# Fitting a nanobody to a nucleotidyltransferase surface

The surface covered by this nanobody consisted of a loop and neighbouring helical segments, where a phenylalanine and several valines lay among charged and polar side chains. It belonged to the target, a bacterial polymerase beta nucleotidyltransferase domain-containing protein. All structures and outcomes described here were computed rather than measured.

Target sequence: MNTLSASKREKITTILTKVLNSEEGVTFAYLYGSFVTDNFFRDIDIFIYTSEDKDFFVYPVNVKEKLFDAVAKSGIDTFVVDSFDVRIINDDPYDIMIDILREGRLIVDKEPDIRKDYIERISDEYRVNYFILDEAYGEDR

Starting nanobody sequence: EVQLVESGGGLVQAGESLRLSCAASGSLSSNPVMGWYRQPPGKQREGVAAISSRGLIVYAESVKGRFAISKANAKNTVYLQMNSLRPEDTAVYYCKVIQAGDDYWGQGTQVTVSS

Numbering runs sequentially along each chain, not by an antibody scheme. The binder initially used its framework and all three complementarity-determining regions (CDRs). Its Tyr37 and Lys96 engaged target Asp55, while its Ser52 and Arg54 met target Glu65. Binder Val33, Ala50, Leu56, Val58 and Ile98 covered a nonpolar patch formed by target Phe57, Val58, Val61 and Val81.

## Design 1: L56V + I98V

Carrying L56V + I98V, the binder was predicted to bind better than the starting design. In CDR2, Val56 kept the leucine's contacts with target Val61, Glu65 and Val81 but no longer reached Lys64. In CDR3, Val98 rested against target Val58, as isoleucine had. Smaller side chains may have fitted more easily, although neither edit could be credited separately. This design became the current lead.

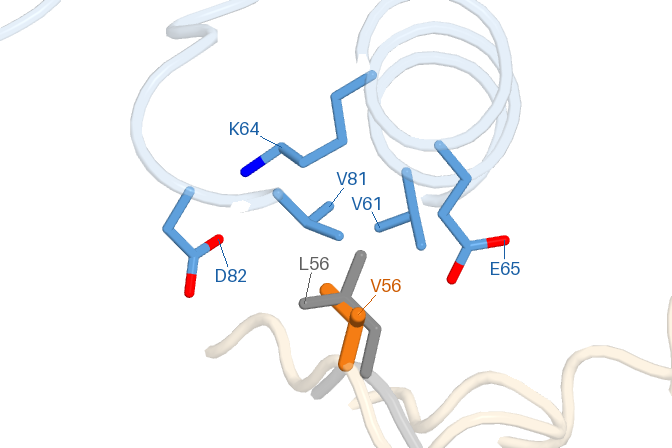
L56V beside target Val61, Lys64, Glu65 and Val81, with the old side chain gray, the new one orange and target residues blue. These views use one predicted model apiece and draw its polar contacts as dashes; the discussion ignores those that don't recur across predictions.

## Design 2: R54A + Y59H

Relative to the current lead, R54A + Y59H seemed in the predictions to strongly disfavor complex formation. In CDR2, Arg54 had formed salt bridges with target Glu65 and Asp69, whereas Tyr59 had only grazed target Phe57. The variant could not be placed reliably on the target. Removing a positive charge from an acidic patch was a plausible cause, but the histidine may also have contributed. Both edits were dropped.

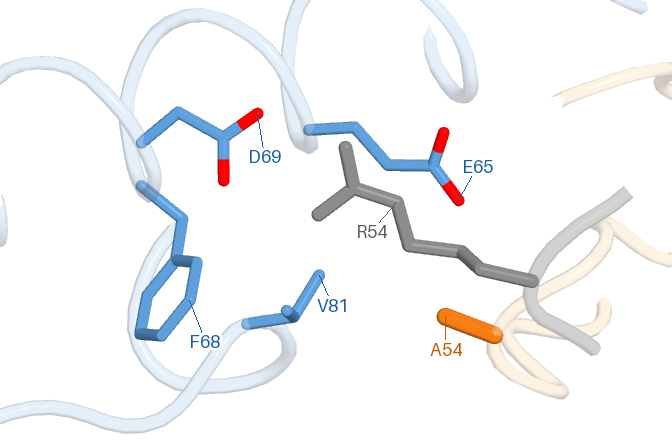
R54A with target Glu65, Phe68, Asp69 and Val81.

## Design 3: V56L + Y59P

V56L + Y59P, when placed in the current lead, shifted predicted binding very unfavorably. Binder Val56 had touched target Val61, Glu65 and Val81, and no dependable complex emerged to show the new contacts. Because the starting design had accommodated Leu56, suspicion fell on the proline. Binder Tyr59 had offered little contact, but proline lacks a backbone amide hydrogen and could have distorted the strand there. The lead was unchanged.

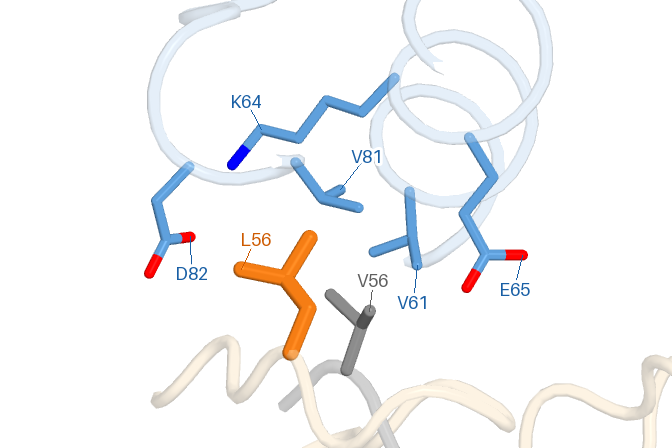
V56L among target Val61, Lys64, Glu65 and Val81.

## Design 4: V98R

Taken alone, the V98R variant was expected to bind far less tightly than the current lead. Binder Val98 had lain against target Val58, and with arginine the binding arrangement became uncertain. Although target Asp55 was nearby, a long, charged side chain probably suited this small nonpolar contact poorly. Valine stayed.

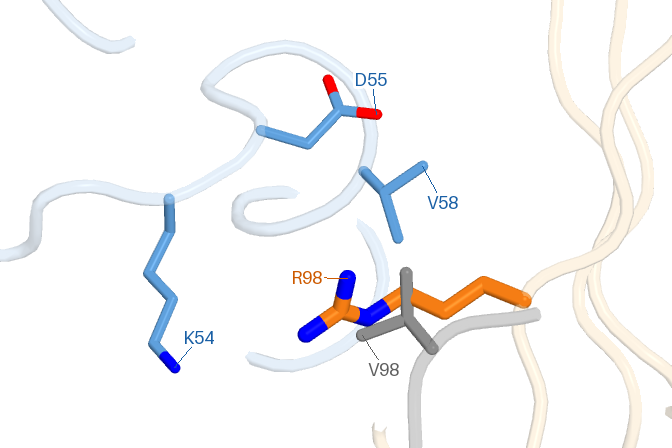
V98R near target Lys54, Asp55 and Val58.

## Design 5: V58W

With V58W, the binder was predicted to bind much worse than the current lead. Its Val58, in CDR2, had nestled against target Phe57 and Val61. No trustworthy placement was found for the variant, suggesting that the large indole ring could not fit where valine had. The edit was discarded.

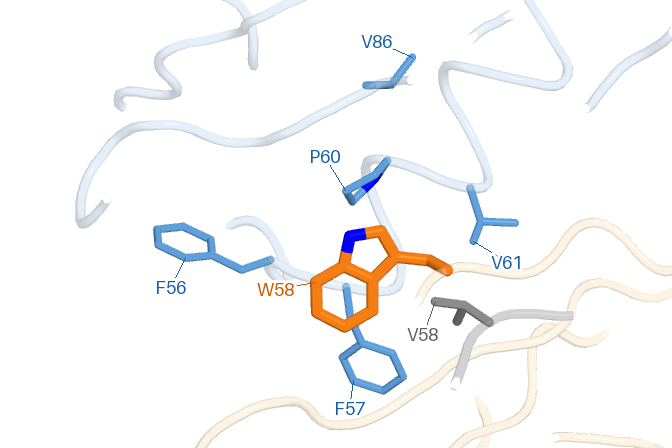
V58W with target Phe57, Pro60 and Val61.

## Design 6: A50Y + S52N

Compared with the current lead, A50Y + S52N was computed to weigh heavily against complex formation. In CDR2, Ala50 had contacted target Phe57, and Ser52 had hydrogen-bonded to target Glu65. The new contacts could not be established. Tyrosine may have crowded a space suited to a methyl group, but the pairing left individual effects unresolved. The pair was set aside.

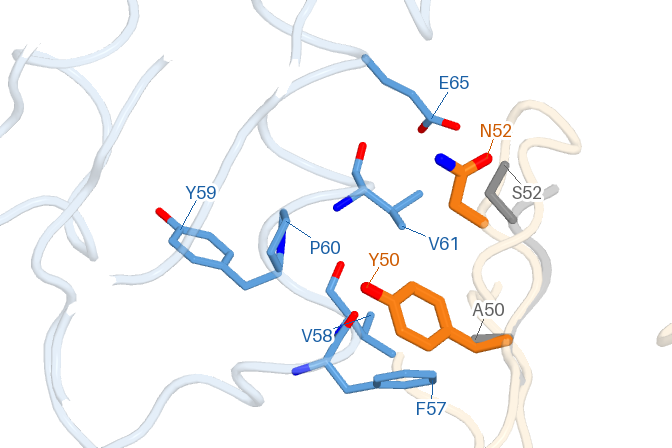
A50Y + S52N laid onto the earlier design's pose, near target Phe57, Val61 and Glu65.

## Design 7: M34I

Introduced into the current lead, M34I shifted predicted binding favorably. Neither methionine nor isoleucine at this CDR1 position touched the target consistently, so contacts did not explain the gain. This side chain usually points into a nanobody's core, where it might influence the shape of the loop. The variant became the current lead.

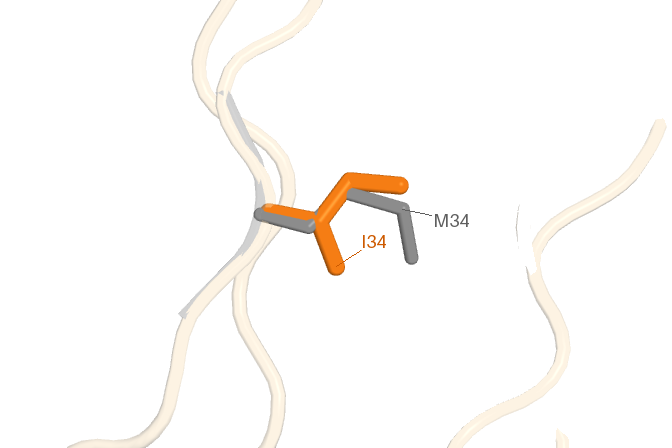
M34I, with no target residue close enough to be drawn.

## Design 8: I57T + V58N

The I57T + V58N variant was expected to bind less tightly than the current lead. Binder position 57, previously without a stable contact, gained a backbone hydrogen bond to target Lys64. Binder Asn58 still touched target Phe57 and hydrogen-bonded to its backbone, but lost valine's contact with target Val61. The new hydrogen bonds apparently did not repay the loss of nonpolar packing. Neither edit was kept.

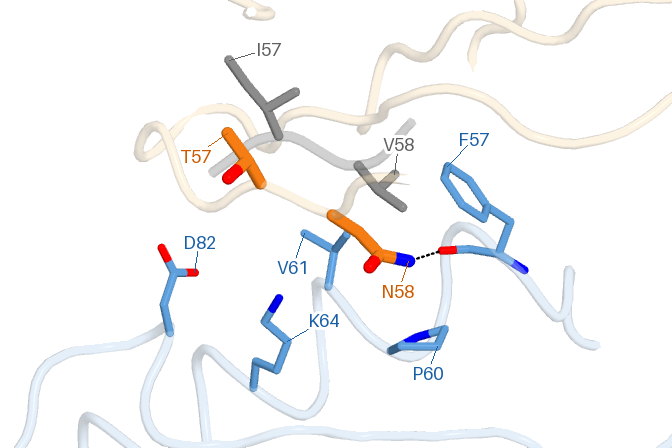
I57T + V58N beside target Phe57, Val61 and Lys64.

## Design 9: N31D

Carrying N31D, the binder was predicted to bind much like the current lead. Asn31, in CDR1, had made no persistent contact, whereas aspartate brought a negative charge close to target Glu65. Any repulsion was presumably weak or offset. The lead retained asparagine.

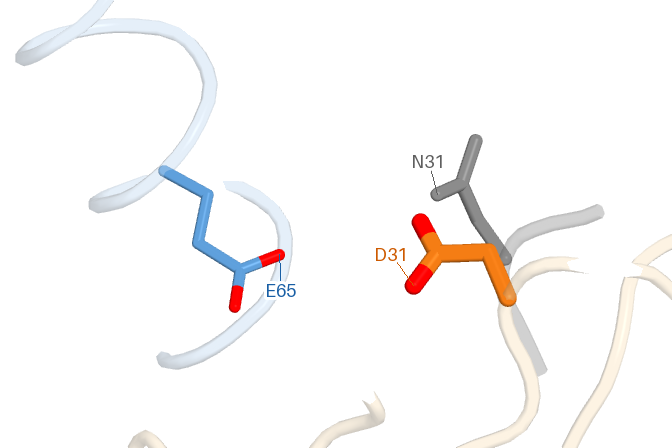
N31D and target Glu65.

## Design 10: K96T + V98I

Relative to the current lead, K96T + V98I appeared to disfavor the modelled complex. In CDR3, threonine made no lasting contact to replace the salt bridge from Lys96 to target Asp55. Ile98 preserved the packing against target Val58, but binder Ala50 lost touch with target Phe57. The missing charge pair was the likeliest explanation, though it was not tested separately. Both edits were rejected.

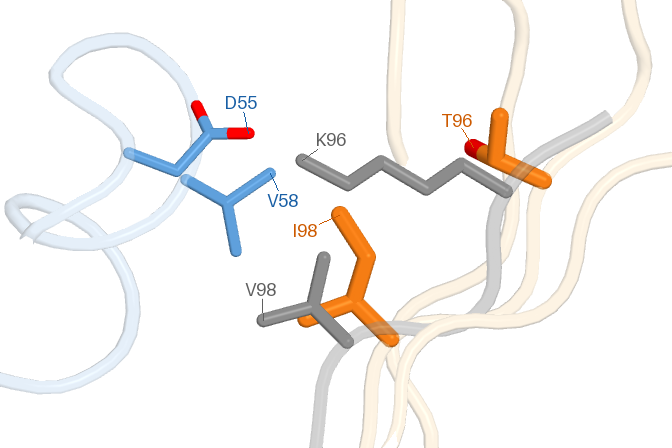
K96T + V98I with target Asp55 and Val58.

## Design 11: V58D

V58D, when placed in the current lead, shifted predicted binding sharply for the worse. Valine had packed against target Phe57 and Val61, whereas aspartate only skimmed those residues and Lys64, forming no salt bridge. A carboxylate is costly to draw out of water without a partner, which may have compounded the lost packing. The lead stood.

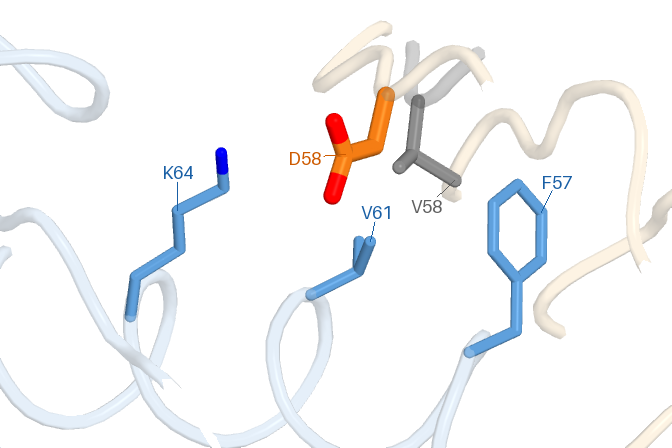
V58D near target Phe57, Val61 and Lys64.

## Design 12: N31D + P32A + S52N + V58D

Taken as a whole, the N31D + P32A + S52N + V58D variant was expected to bind more tightly than the current lead. Binder Asp58 gave up valine's contact with target Phe57, but this time packed against Val61 and formed a salt bridge with Lys64. Binder Asn52 kept serine's hydrogen bond to target Glu65, while also bonding to Asn62 and touching Val61.

In CDR1, previously unengaged position 31 made a backbone hydrogen bond to target Asn62, and Ala32, like the proline before it, had no regular contact. Binder Val56 and Ile57 also engaged target Lys64, through packing and a backbone hydrogen bond respectively.

Alone, N31D had been neutral and V58D very damaging in the predictions, so their effects seemed to depend on context. Removing the proline or lengthening residue 52 may have let the binder settle where Asp58 could find a partner. All four edits passed into the current lead.

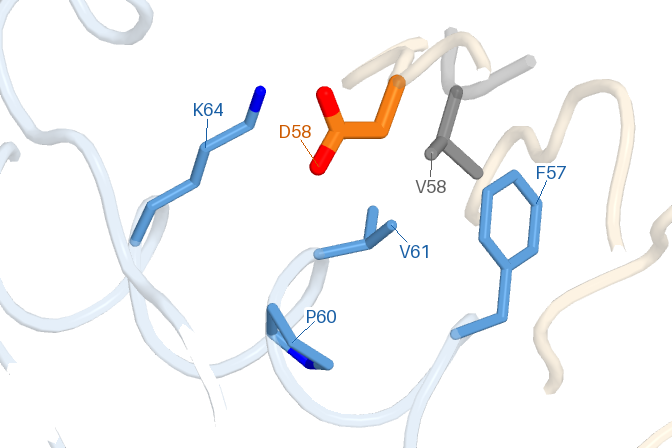
V58D with target Phe57, Pro60, Val61 and Lys64.

## Design 13: N52H

Bearing N52H, the binder was predicted to bind far worse than the current lead. Histidine kept the hydrogen bond to target Asn62 and lay against target Val58, Val61 and Glu65, but no longer hydrogen-bonded to Glu65. Binder Asp31 also lost its bond to target Asn62, and binder Ile57 and Asp58 lost their polar links to target Lys64. The bulkier ring probably displaced the surrounding network. Asparagine was retained.

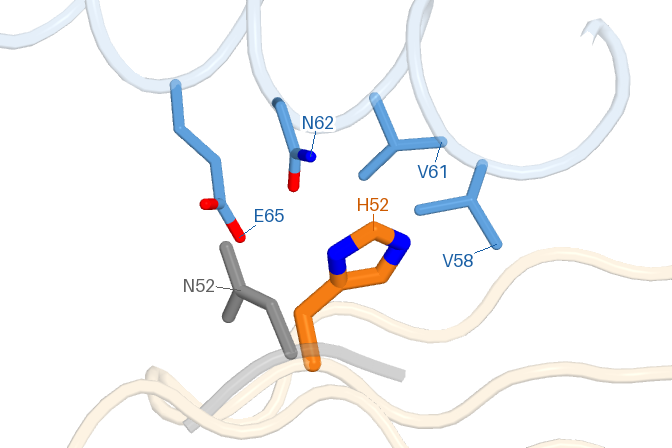
N52H among target Val58, Val61, Asn62 and Glu65.

## Design 14: D58W + V98F

Against the current lead, D58W + V98F was computed to greatly disfavor complex formation. Binder Trp58 touched target Pro60 in place of the Val61 contact and Lys64 salt bridge, while Phe98 remained on target Val58. Binder Asp31 and Asn52 lost their hydrogen bonds to target Asn62. Meanwhile, binder Val33 reached target Phe57, and the binder's own Glu61 and Lys64 approached target Asp85, as a like charge and a salt-bridge partner respectively. Such scattered changes suggested that the added bulk had shifted the whole binder. Neither edit was adopted.

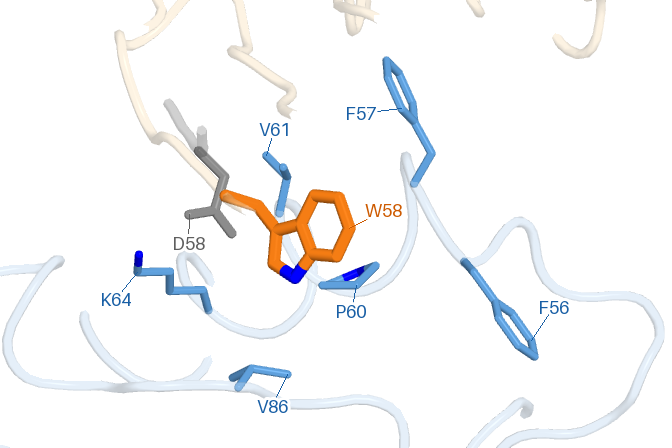
D58W beside target Phe57, Pro60, Val61 and Lys64.

## Design 15: S53L

S53L, when added to the current lead, moved predicted binding in a favorable direction. Neither serine nor leucine at this CDR2 position made sustained contact with the target. Elsewhere, binder Val33 gained packing against target Val61, and binder Arg54 lost its salt bridge to target Asp69. A small loop adjustment was possible, but the contacts did not clearly account for the gain. The edit was kept.

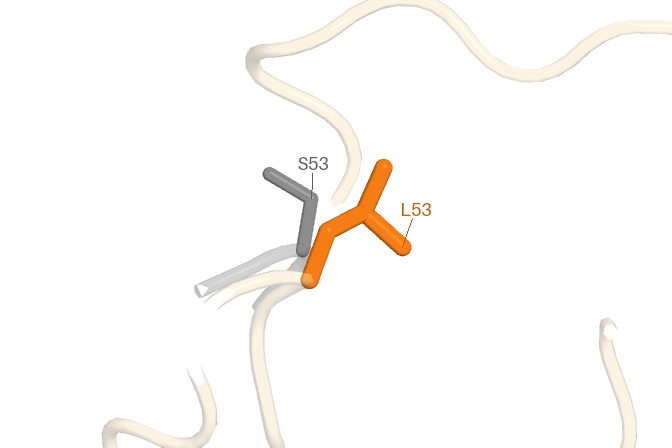
S53L, with no target residue near enough to appear.

## What the target wants from a binder

Design 15 was the best overall and was predicted to bind far better than the starting nanobody. It carried N31D + P32A + M34I + S52N + S53L + L56V + V58D + I98V, and its interface was modelled with confidence.

Final nanobody sequence: EVQLVESGGGLVQAGESLRLSCAASGSLSSDAVIGWYRQPPGKQREGVAAINLRGVIDYAESVKGRFAISKANAKNTVYLQMNSLRPEDTAVYYCKVVQAGDDYWGQGTQVTVSS

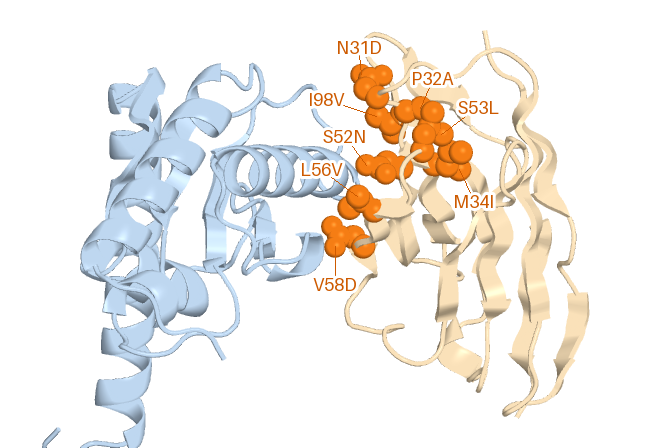
The final complex, with the target pale blue, the binder pale orange and side chains that differ from the start as orange spheres.

The predictions favored compact nonpolar side chains over the target's hydrophobic patch. Binder Ala50 covered target Phe57, Val33 and Val98 met target Val58, and Val56 lay against target Val61 and Val81.

Around that patch, they favored matched polar partners. Binder Tyr37 and Lys96 held target Asp55, Arg54 paired with target Glu65, and Asn52 bridged target Asn62 and Glu65, with backbone hydrogen bonds at binder positions 31 and 57 completing the network. Binder position 58 suited valine, or aspartate when accompanying edits allowed it to reach target Lys64. Isoleucine at binder position 34 and leucine at 53 helped without steady contact of their own.

The predictions argued against histidine at binder position 52, tryptophan or an unpaired charge at 58, and arginine at 98. Less certainly, because the edits came in pairs, they discouraged bulk at 50, proline at 59, and removal of the positive charges at 54 and 96.